Researcher: The target is a globin from Pseudomonadota: MQDIADAIGRDRVARVVDVFYEHVQAHPTLQAPFAGVHDWTSHKEILTHFWWVTLGGKRYIDYSYAVARKHNEAGFTPALLVDWLALFHEIVNAEIPPELAAGWIERAERIGQSLTYMHEVAQRGAAAPMGLYRPA

The starting minibinder is: QNTFEEDLDLVFKLLDEFFDVLKPNANDDDIKYVEKKVKKVAKKVSKDMAKVVKKLFKIVIEEYEKNR

Folding the sequences together gives this model.
Amino acid sequence: MQDIADAIGRDRVARVVDVFYEHVQAHPTLQAPFAGVHDWTSHKEILTHFWWVTLGGKRYIDYSYAVARKHNEAGFTPALLVDWLALFHEIVNAEIPPELAAGWIERAERIGQSLTYMHEVAQRGAAAPMGLYRPA
Amino acid sequence: QNTFEEDLDLVFKLLDEFFDVLKPNANDDDIKYVEKKVKKVAKKVSKDMAKVVKKLFKIVIEEYEKNR
């Protein structure tokens, strides 16, 4: 399923993003890292394009969203990423047919794994500034 | 030699490049390009951070390899 984006369609990708961020704004833990977002229309358009491209869709905006750096700047922790993924799983499974949802969820899990690992790396460096970036 | 923060910045930039390039329909040239970037960054950073770079690449590429 290399072209999951085309099978889902851009309108359904946009729908998932829209529904997800409505839930985020009301979510007990996830609302906090997004408190600085004041133009949700633009934010959702950027995130719709990010997911479209990362699912194999052709780029339609001349812009690449720096997901890893933005999550780090927003102060995302592994605990918040667990909450994020759980919510994302619920919304994708509710809106997207099972076979396509599985592909999207796997992609999101790989991104989450990478971000969790980067958080651990940053914490190790901050806690033990020795020559090899690791505590004894 | 880089500080920890300089190394960390390089690795975050590389990870965002992974997400941009290593998508389900990435071709062999895309993978080769990313492999060259991994090698280049691994030479610039500490040995511990080079291991981080290689692990990140493995996490991201694993999905792609499963689908080829």

Modeller: Every structure and effect here is computed, from comparisons of predicted interfaces, rather than measured.

Researcher: What does L22P, in a binder loop, do in the first round?

Modeller: Predicted affinity decreases. The backbone of Leu22 hydrogen-bonds to the target's Arg107, whereas Pro22 rests against the target's Gly56. Proline restricts the backbone, and the lost bond may explain the cost. The starting design remains the incumbent, our best so far.

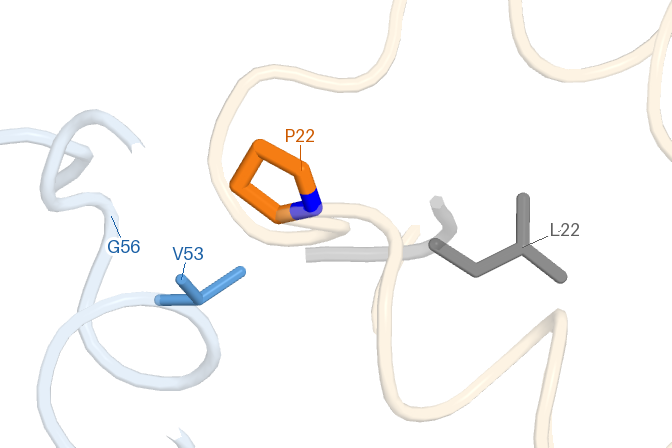
L22P near target Val53 and Gly56, with the old side chain gray, the new one orange and target residues blue. Only one of the repeated predictions is pictured each time, with dashes for its possible hydrogen bonds; the text goes by what most predictions agree on, which may be fewer bonds.

Researcher: And V11I, in the binder's first helix?

Modeller: It is expected to reduce affinity sharply. Val11 touches the target's Met118, but with isoleucine the model cannot place the binder reliably. Perhaps there is no room for an extra carbon.

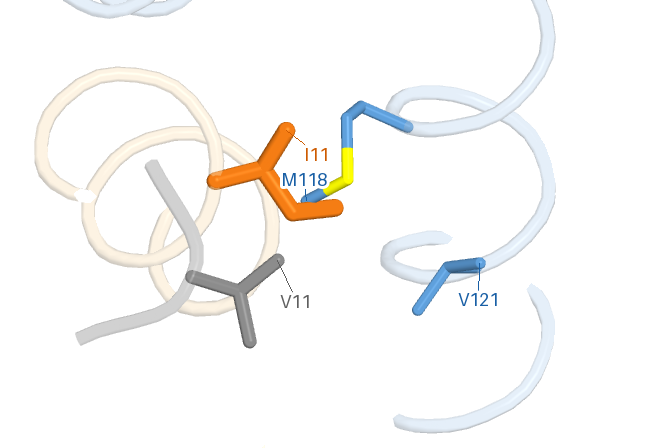
V11I overlaid on the earlier pose, beside target Met118 and Val121.

Researcher: What about D20G, at the end of that helix?

Modeller: The variant is far less likely to bind, by the model. Asp20 forms a salt bridge with the target's Arg59 and a hydrogen bond to its Ser64. No dependable complex emerges with glycine, possibly because it puts nothing in their place and loosens the helix.

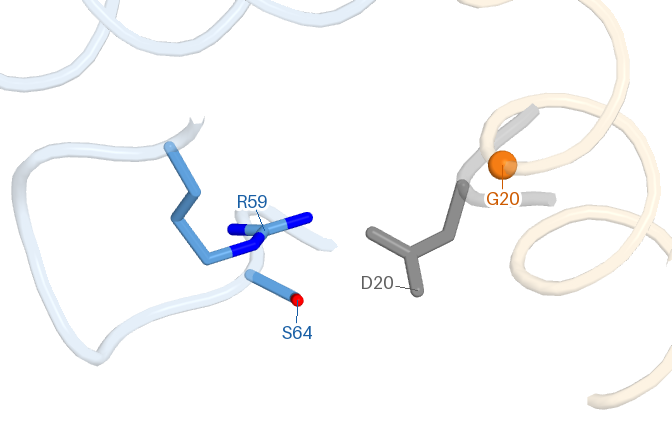
D20G overlaid on the earlier pose, near target Arg59 and Ser64.

Researcher: Suppose we combine D20M with the loop substitutions E63Q and Y64P.

Modeller: Predicted binding is stronger, and this becomes the incumbent. Met20 trades aspartate's polar bonds for nonpolar contact with the target's Phe50, Val53 and Tyr65. Gln63 gives up a salt bridge to target Arg107 but also removes a negative charge near target Glu106. Position 64 has no lasting contact either way. The hydrophobic packing plausibly helps, though no single substitution can take the credit.

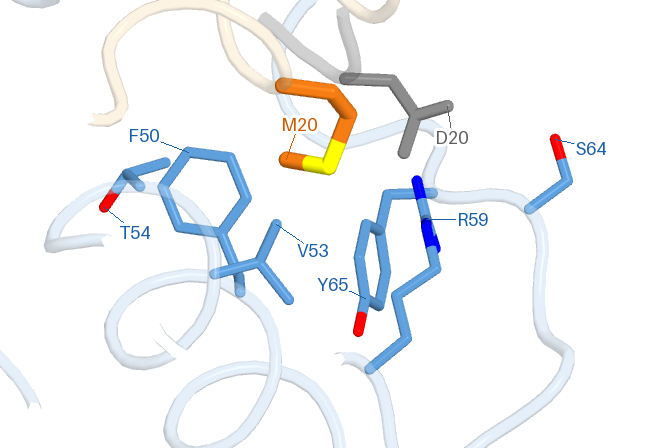
D20M among target Phe50, Val53, Arg59, Ser64 and Tyr65.

Researcher: How does F19H, in the first helix, fare on that design?

Modeller: It scores below the incumbent. Phe19 nestles against the target's Phe50, Val67 and Ile111. Histidine loses Val67 while gaining hydrogen bonds to the target's Ser114 and, through its backbone, Arg107. I infer that these do not repay putting a smaller, polar ring in a greasy pocket.

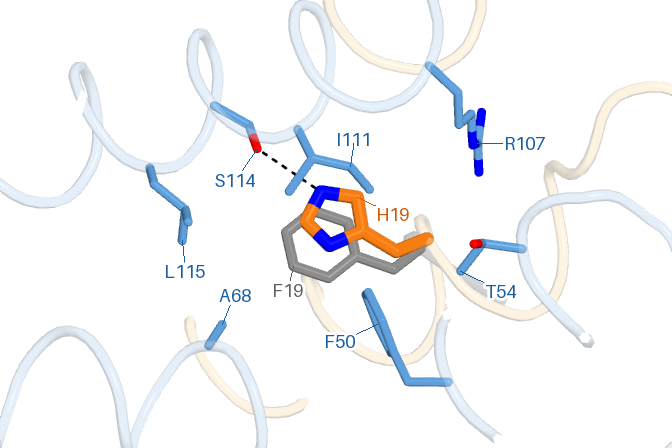
F19H with target Phe50, Arg107, Ile111 and Ser114.

Researcher: And F19H together with T3S and I59E?

Modeller: Predicted affinity decreases here too. His19 again exchanges target Val67 for a bond to Ser114. In the binder's third helix, Ile59 lies against the target's Gln113, Ser114 and Tyr117, while the charged Glu59 meets target Met130 instead. Ser3, near the binder's N-terminus, loses threonine's faint contacts. Histidine is costly alone, so the others' effects are unclear.

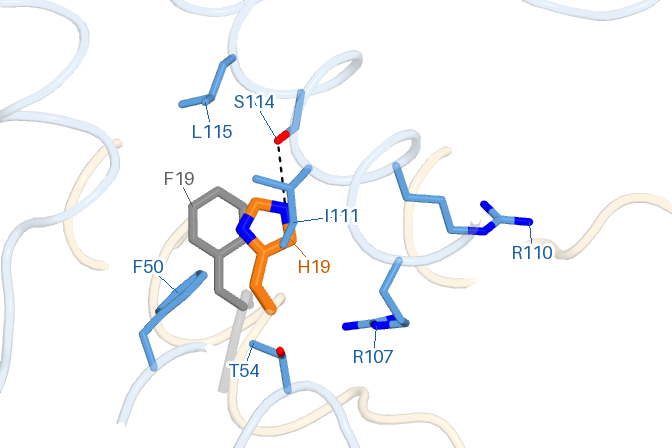
F19H beside target Phe50, Ile111, Ser114 and Leu115.

Researcher: What happens with T3S, F19Y and N25D?

Modeller: Predicted binding is essentially unchanged, so the incumbent stays. Tyr19 keeps all three of phenylalanine's hydrophobic partners and adds a hydrogen bond to target Ser114, suggesting that a large aromatic ring suits this pocket. Loop residue Asp25 loses asparagine's bond to the backbone of target Gly56, and Ser3 makes no stable contact.

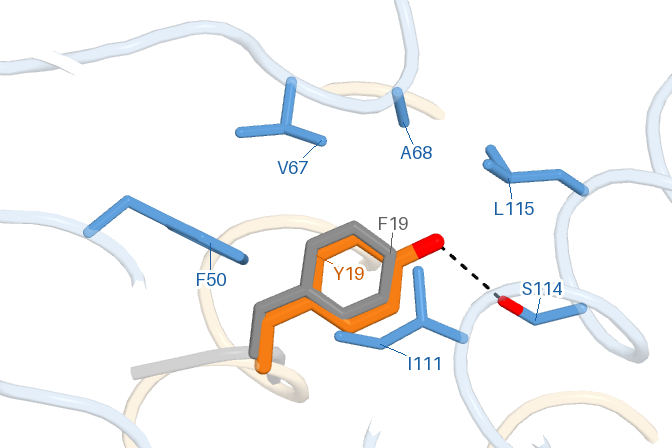
F19Y with target Phe50, Val67, Ile111 and Ser114.

Researcher: Next, F4M, L15F and Q63Y?

Modeller: The set is expected to reduce affinity greatly. In the first helix, Met4 keeps target Gly125 but loses phenylalanine's contacts with Leu132 and Tyr133. Phe15 extends beyond leucine's partners, target Ala68 and Ser114, to Val67, Leu115 and Met118. Tyr63 finds no consistent partner. The binder's Asp16 also loses a hydrogen bond to the backbone of target Ala68, so the bulkier Phe15 may be crowding the interface, but its effect is not isolated.

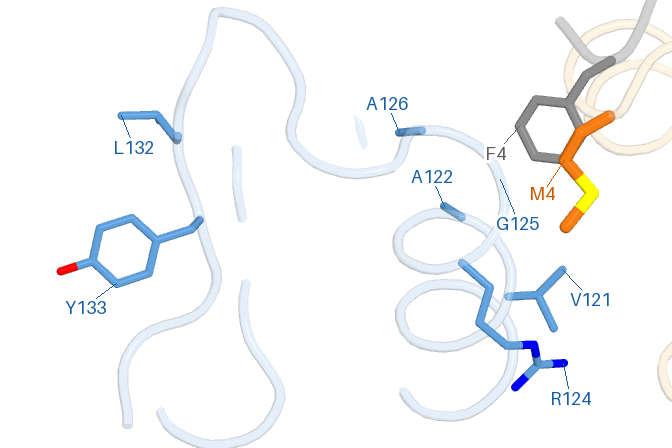
F4M near target Gly125, Leu132 and Tyr133.

Researcher: What about L15I, L56M and I59V?

Modeller: Predicted affinity falls steeply. In the incumbent, Leu15, Leu56 and Ile59 all meet the target's Ser114, and the latter two, from the third helix, also touch its Tyr117. The variant has no trustworthy placement. All three replacements are hydrophobic, so shape probably matters here, though I cannot say which is responsible.

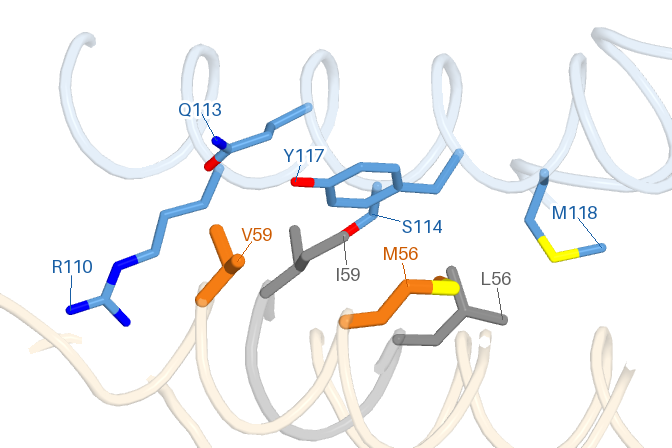
L56M and I59V overlaid on the earlier pose, beside target Ser114, Tyr117 and Met118.

Researcher: And F4H alone?

Modeller: It scores level with the incumbent and is not kept. His4 retains target Gly125 and loses Leu132 and Tyr133, suggesting that those two contacts contribute little.

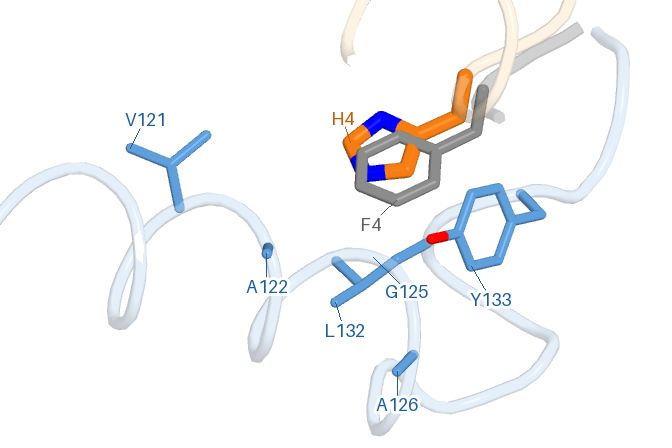
F4H near target Gly125, Leu132 and Tyr133.

Researcher: What does T3M do next door?

Modeller: Predicted affinity holds steady, and Thr3 stays. Threonine only grazes the target's Leu132 and Tyr133, and methionine settles on nothing, so this position seems peripheral.

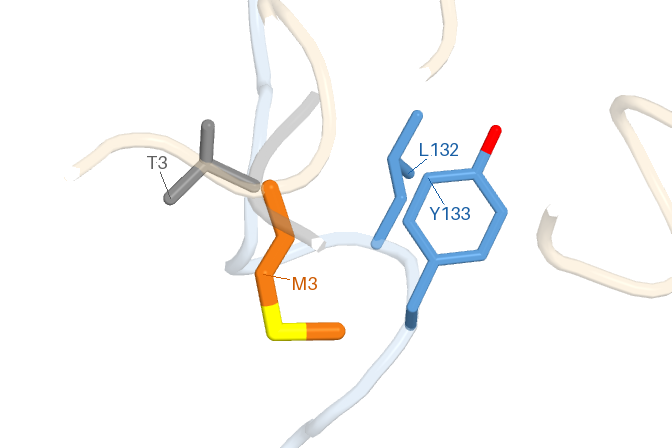
T3M with target Leu132 and Tyr133.

Researcher: How about V52Y, in the third helix?

Modeller: That variant is less likely to bind, by the model. Tyrosine touches the same target residues as valine, Tyr117 and Val121, so its bulk brings no new partner. Elsewhere, the binder's Leu22 loses side-chain contact with target Arg107, Arg110 and Ile111, but it does so harmlessly with F4H. The contacts leave this result unexplained.

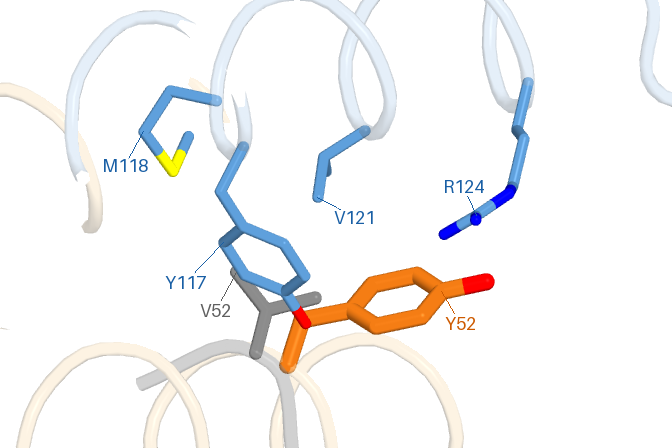
V52Y against target Tyr117 and Val121.

Researcher: And N25S, in the loop after the first helix?

Modeller: Predicted binding is much the same, so it is not adopted. Serine hydrogen-bonds to the target's Asp3 in place of asparagine's bond to the Gly56 backbone, apparently an even exchange.

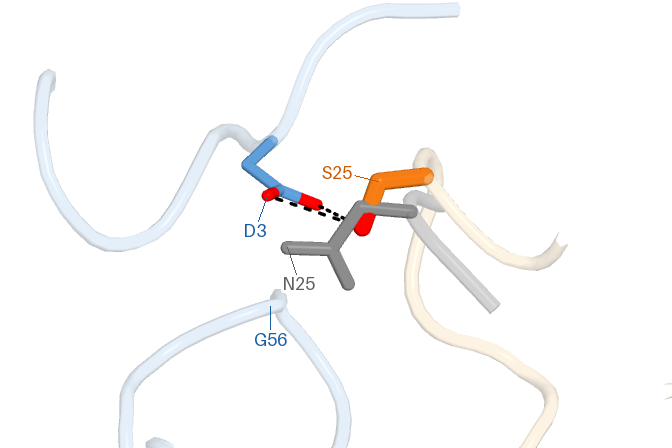
N25S with target Asp3 and Gly56.

Researcher: What about K23M in that loop?

Modeller: It is expected to leave affinity about where it is, and the incumbent stands. Lys23 makes a backbone-to-backbone hydrogen bond with the target's Thr54. Met23 instead lies against target Thr54, Arg107, Arg110 and Ile111, with a backbone bond to Arg107. The binder's Leu22 loses its hold on both arginines, so methionine may simply take over its neighbour's role.

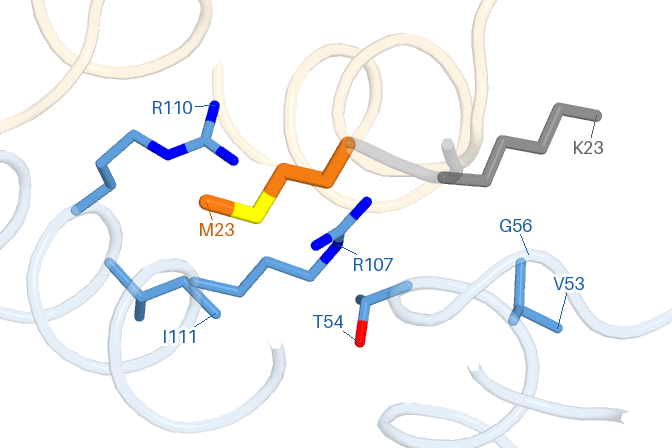
K23M among target Thr54, Arg107, Arg110 and Ile111.

Researcher: How does L22P fare on the current incumbent?

Modeller: Predicted affinity increases, making this the new incumbent. Pro22 again touches target Gly56, abandoning leucine's contacts with Thr54, Arg107, Arg110 and Ile111. This time, the binder's Phe18 gains a backbone hydrogen bond to target Arg107, while its Phe19 gains one to target Thr54 and reaches Ala68. Proline may set the loop so that the helix end seats better. The same substitution was unfavorable in the first round, so its value depends on the background, which now includes D20M, E63Q and Y64P.

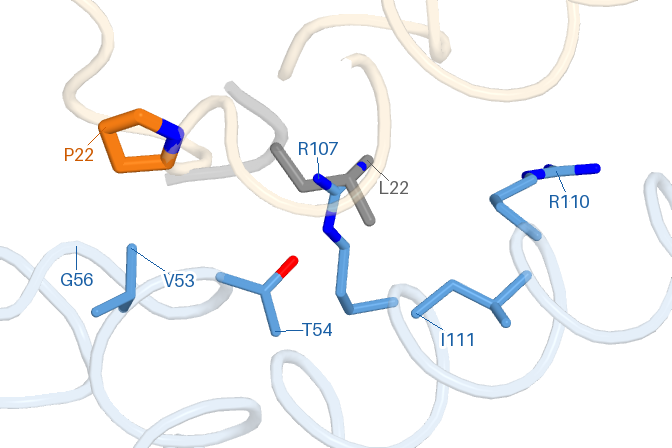
L22P with target Thr54, Gly56, Arg107, Arg110 and Ile111.

Researcher: And F19H with that proline in place?

Modeller: Predicted binding is far weaker. Phe19 now sits among the target's Phe50, Val67, Ala68, Ile111 and Leu115, with backbone bonds to Thr54 and Arg107. With histidine, the binder's position becomes uncertain, consistent with this pocket preferring a large hydrophobic ring.

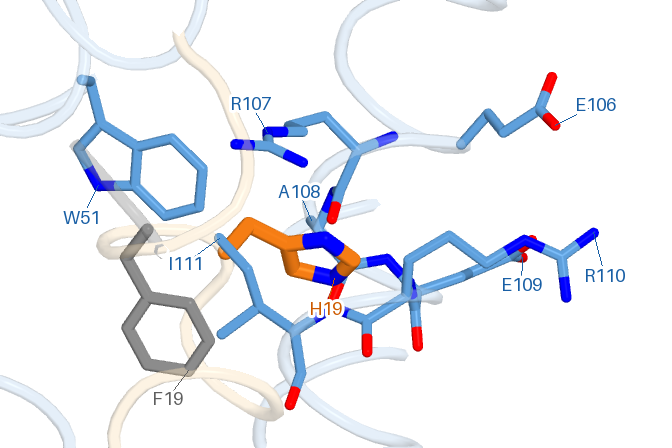
F19H overlaid on the earlier pose, near target Arg107, Arg110 and Ile111.

Researcher: What about F12L, D16T and F19R, all in the first helix?

Modeller: Together they score far below the incumbent, with no credible complex. Phe12 normally covers the target's Ala68, Arg69, Asn72 and Met118. Asp16 hydrogen-bonds to the target backbone at Val67, Ala68 and Arg69, and forms a salt bridge with Arg69. Leucine is smaller, threonine lacks the carboxylate, and arginine would bring charge to a hydrophobic pocket. Any of these could be to blame.

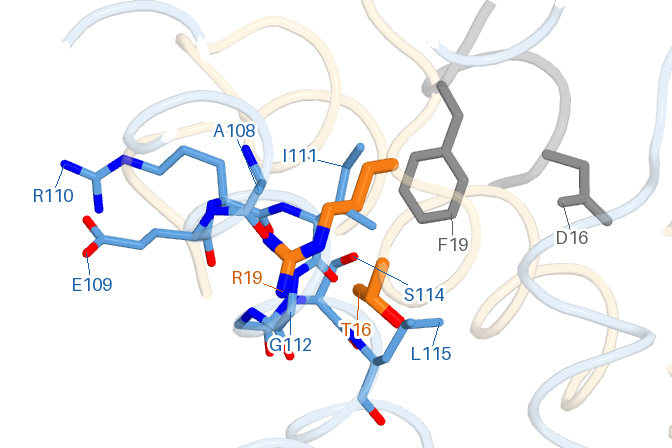
F19R and D16T overlaid on the earlier pose, near target Ile111, Ser114 and Leu115.

Researcher: Which design is best overall?

Modeller: The one carrying D20M, L22P, E63Q and Y64P. Its modelled interface is confident, and its predicted binding is far stronger than the starting design's: QNTFEEDLDLVFKLLDEFFMVPKPNANDDDIKYVEKKVKKVAKKVSKDMAKVVKKLFKIVIEQPEKNR

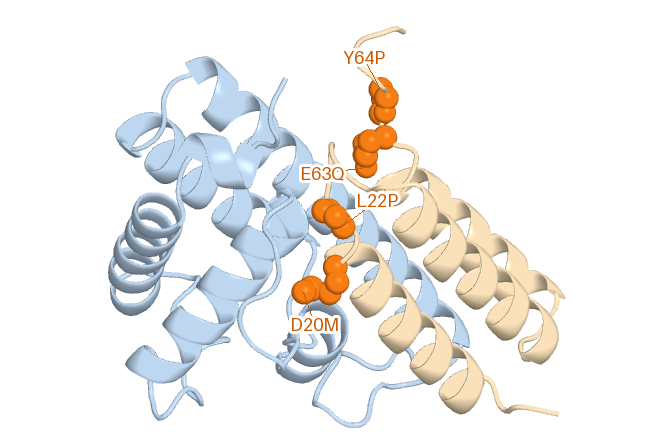
The final complex, with the target pale blue, the binder pale orange and side chains that differ from the start as orange spheres.

Researcher: What does this target want from a binder?

Modeller: The predictions favor a closely fitted hydrophobic surface from two helices. On the first, they favor a large aromatic ring at position 19 for the target's Phe50, Val67 and Ile111 pocket, Val11 against its Met118, and Met20 against its Phe50 and Val53. On the third, they favor compact Val52 beside target Tyr117 and Val121. Phe12, Leu15, Leu56 and Ile59 extend that surface, and Asp16 grips the target backbone. These five look worth keeping, though they were changed only in combinations.

Pro22 is favored only alongside Met20, Gln63 and Pro64, while binder positions 3, 4, 23 and 25 tolerate the single substitutions tried. The predictions argue against histidine at 19, glycine at 20, and extra bulk at 11 or 52.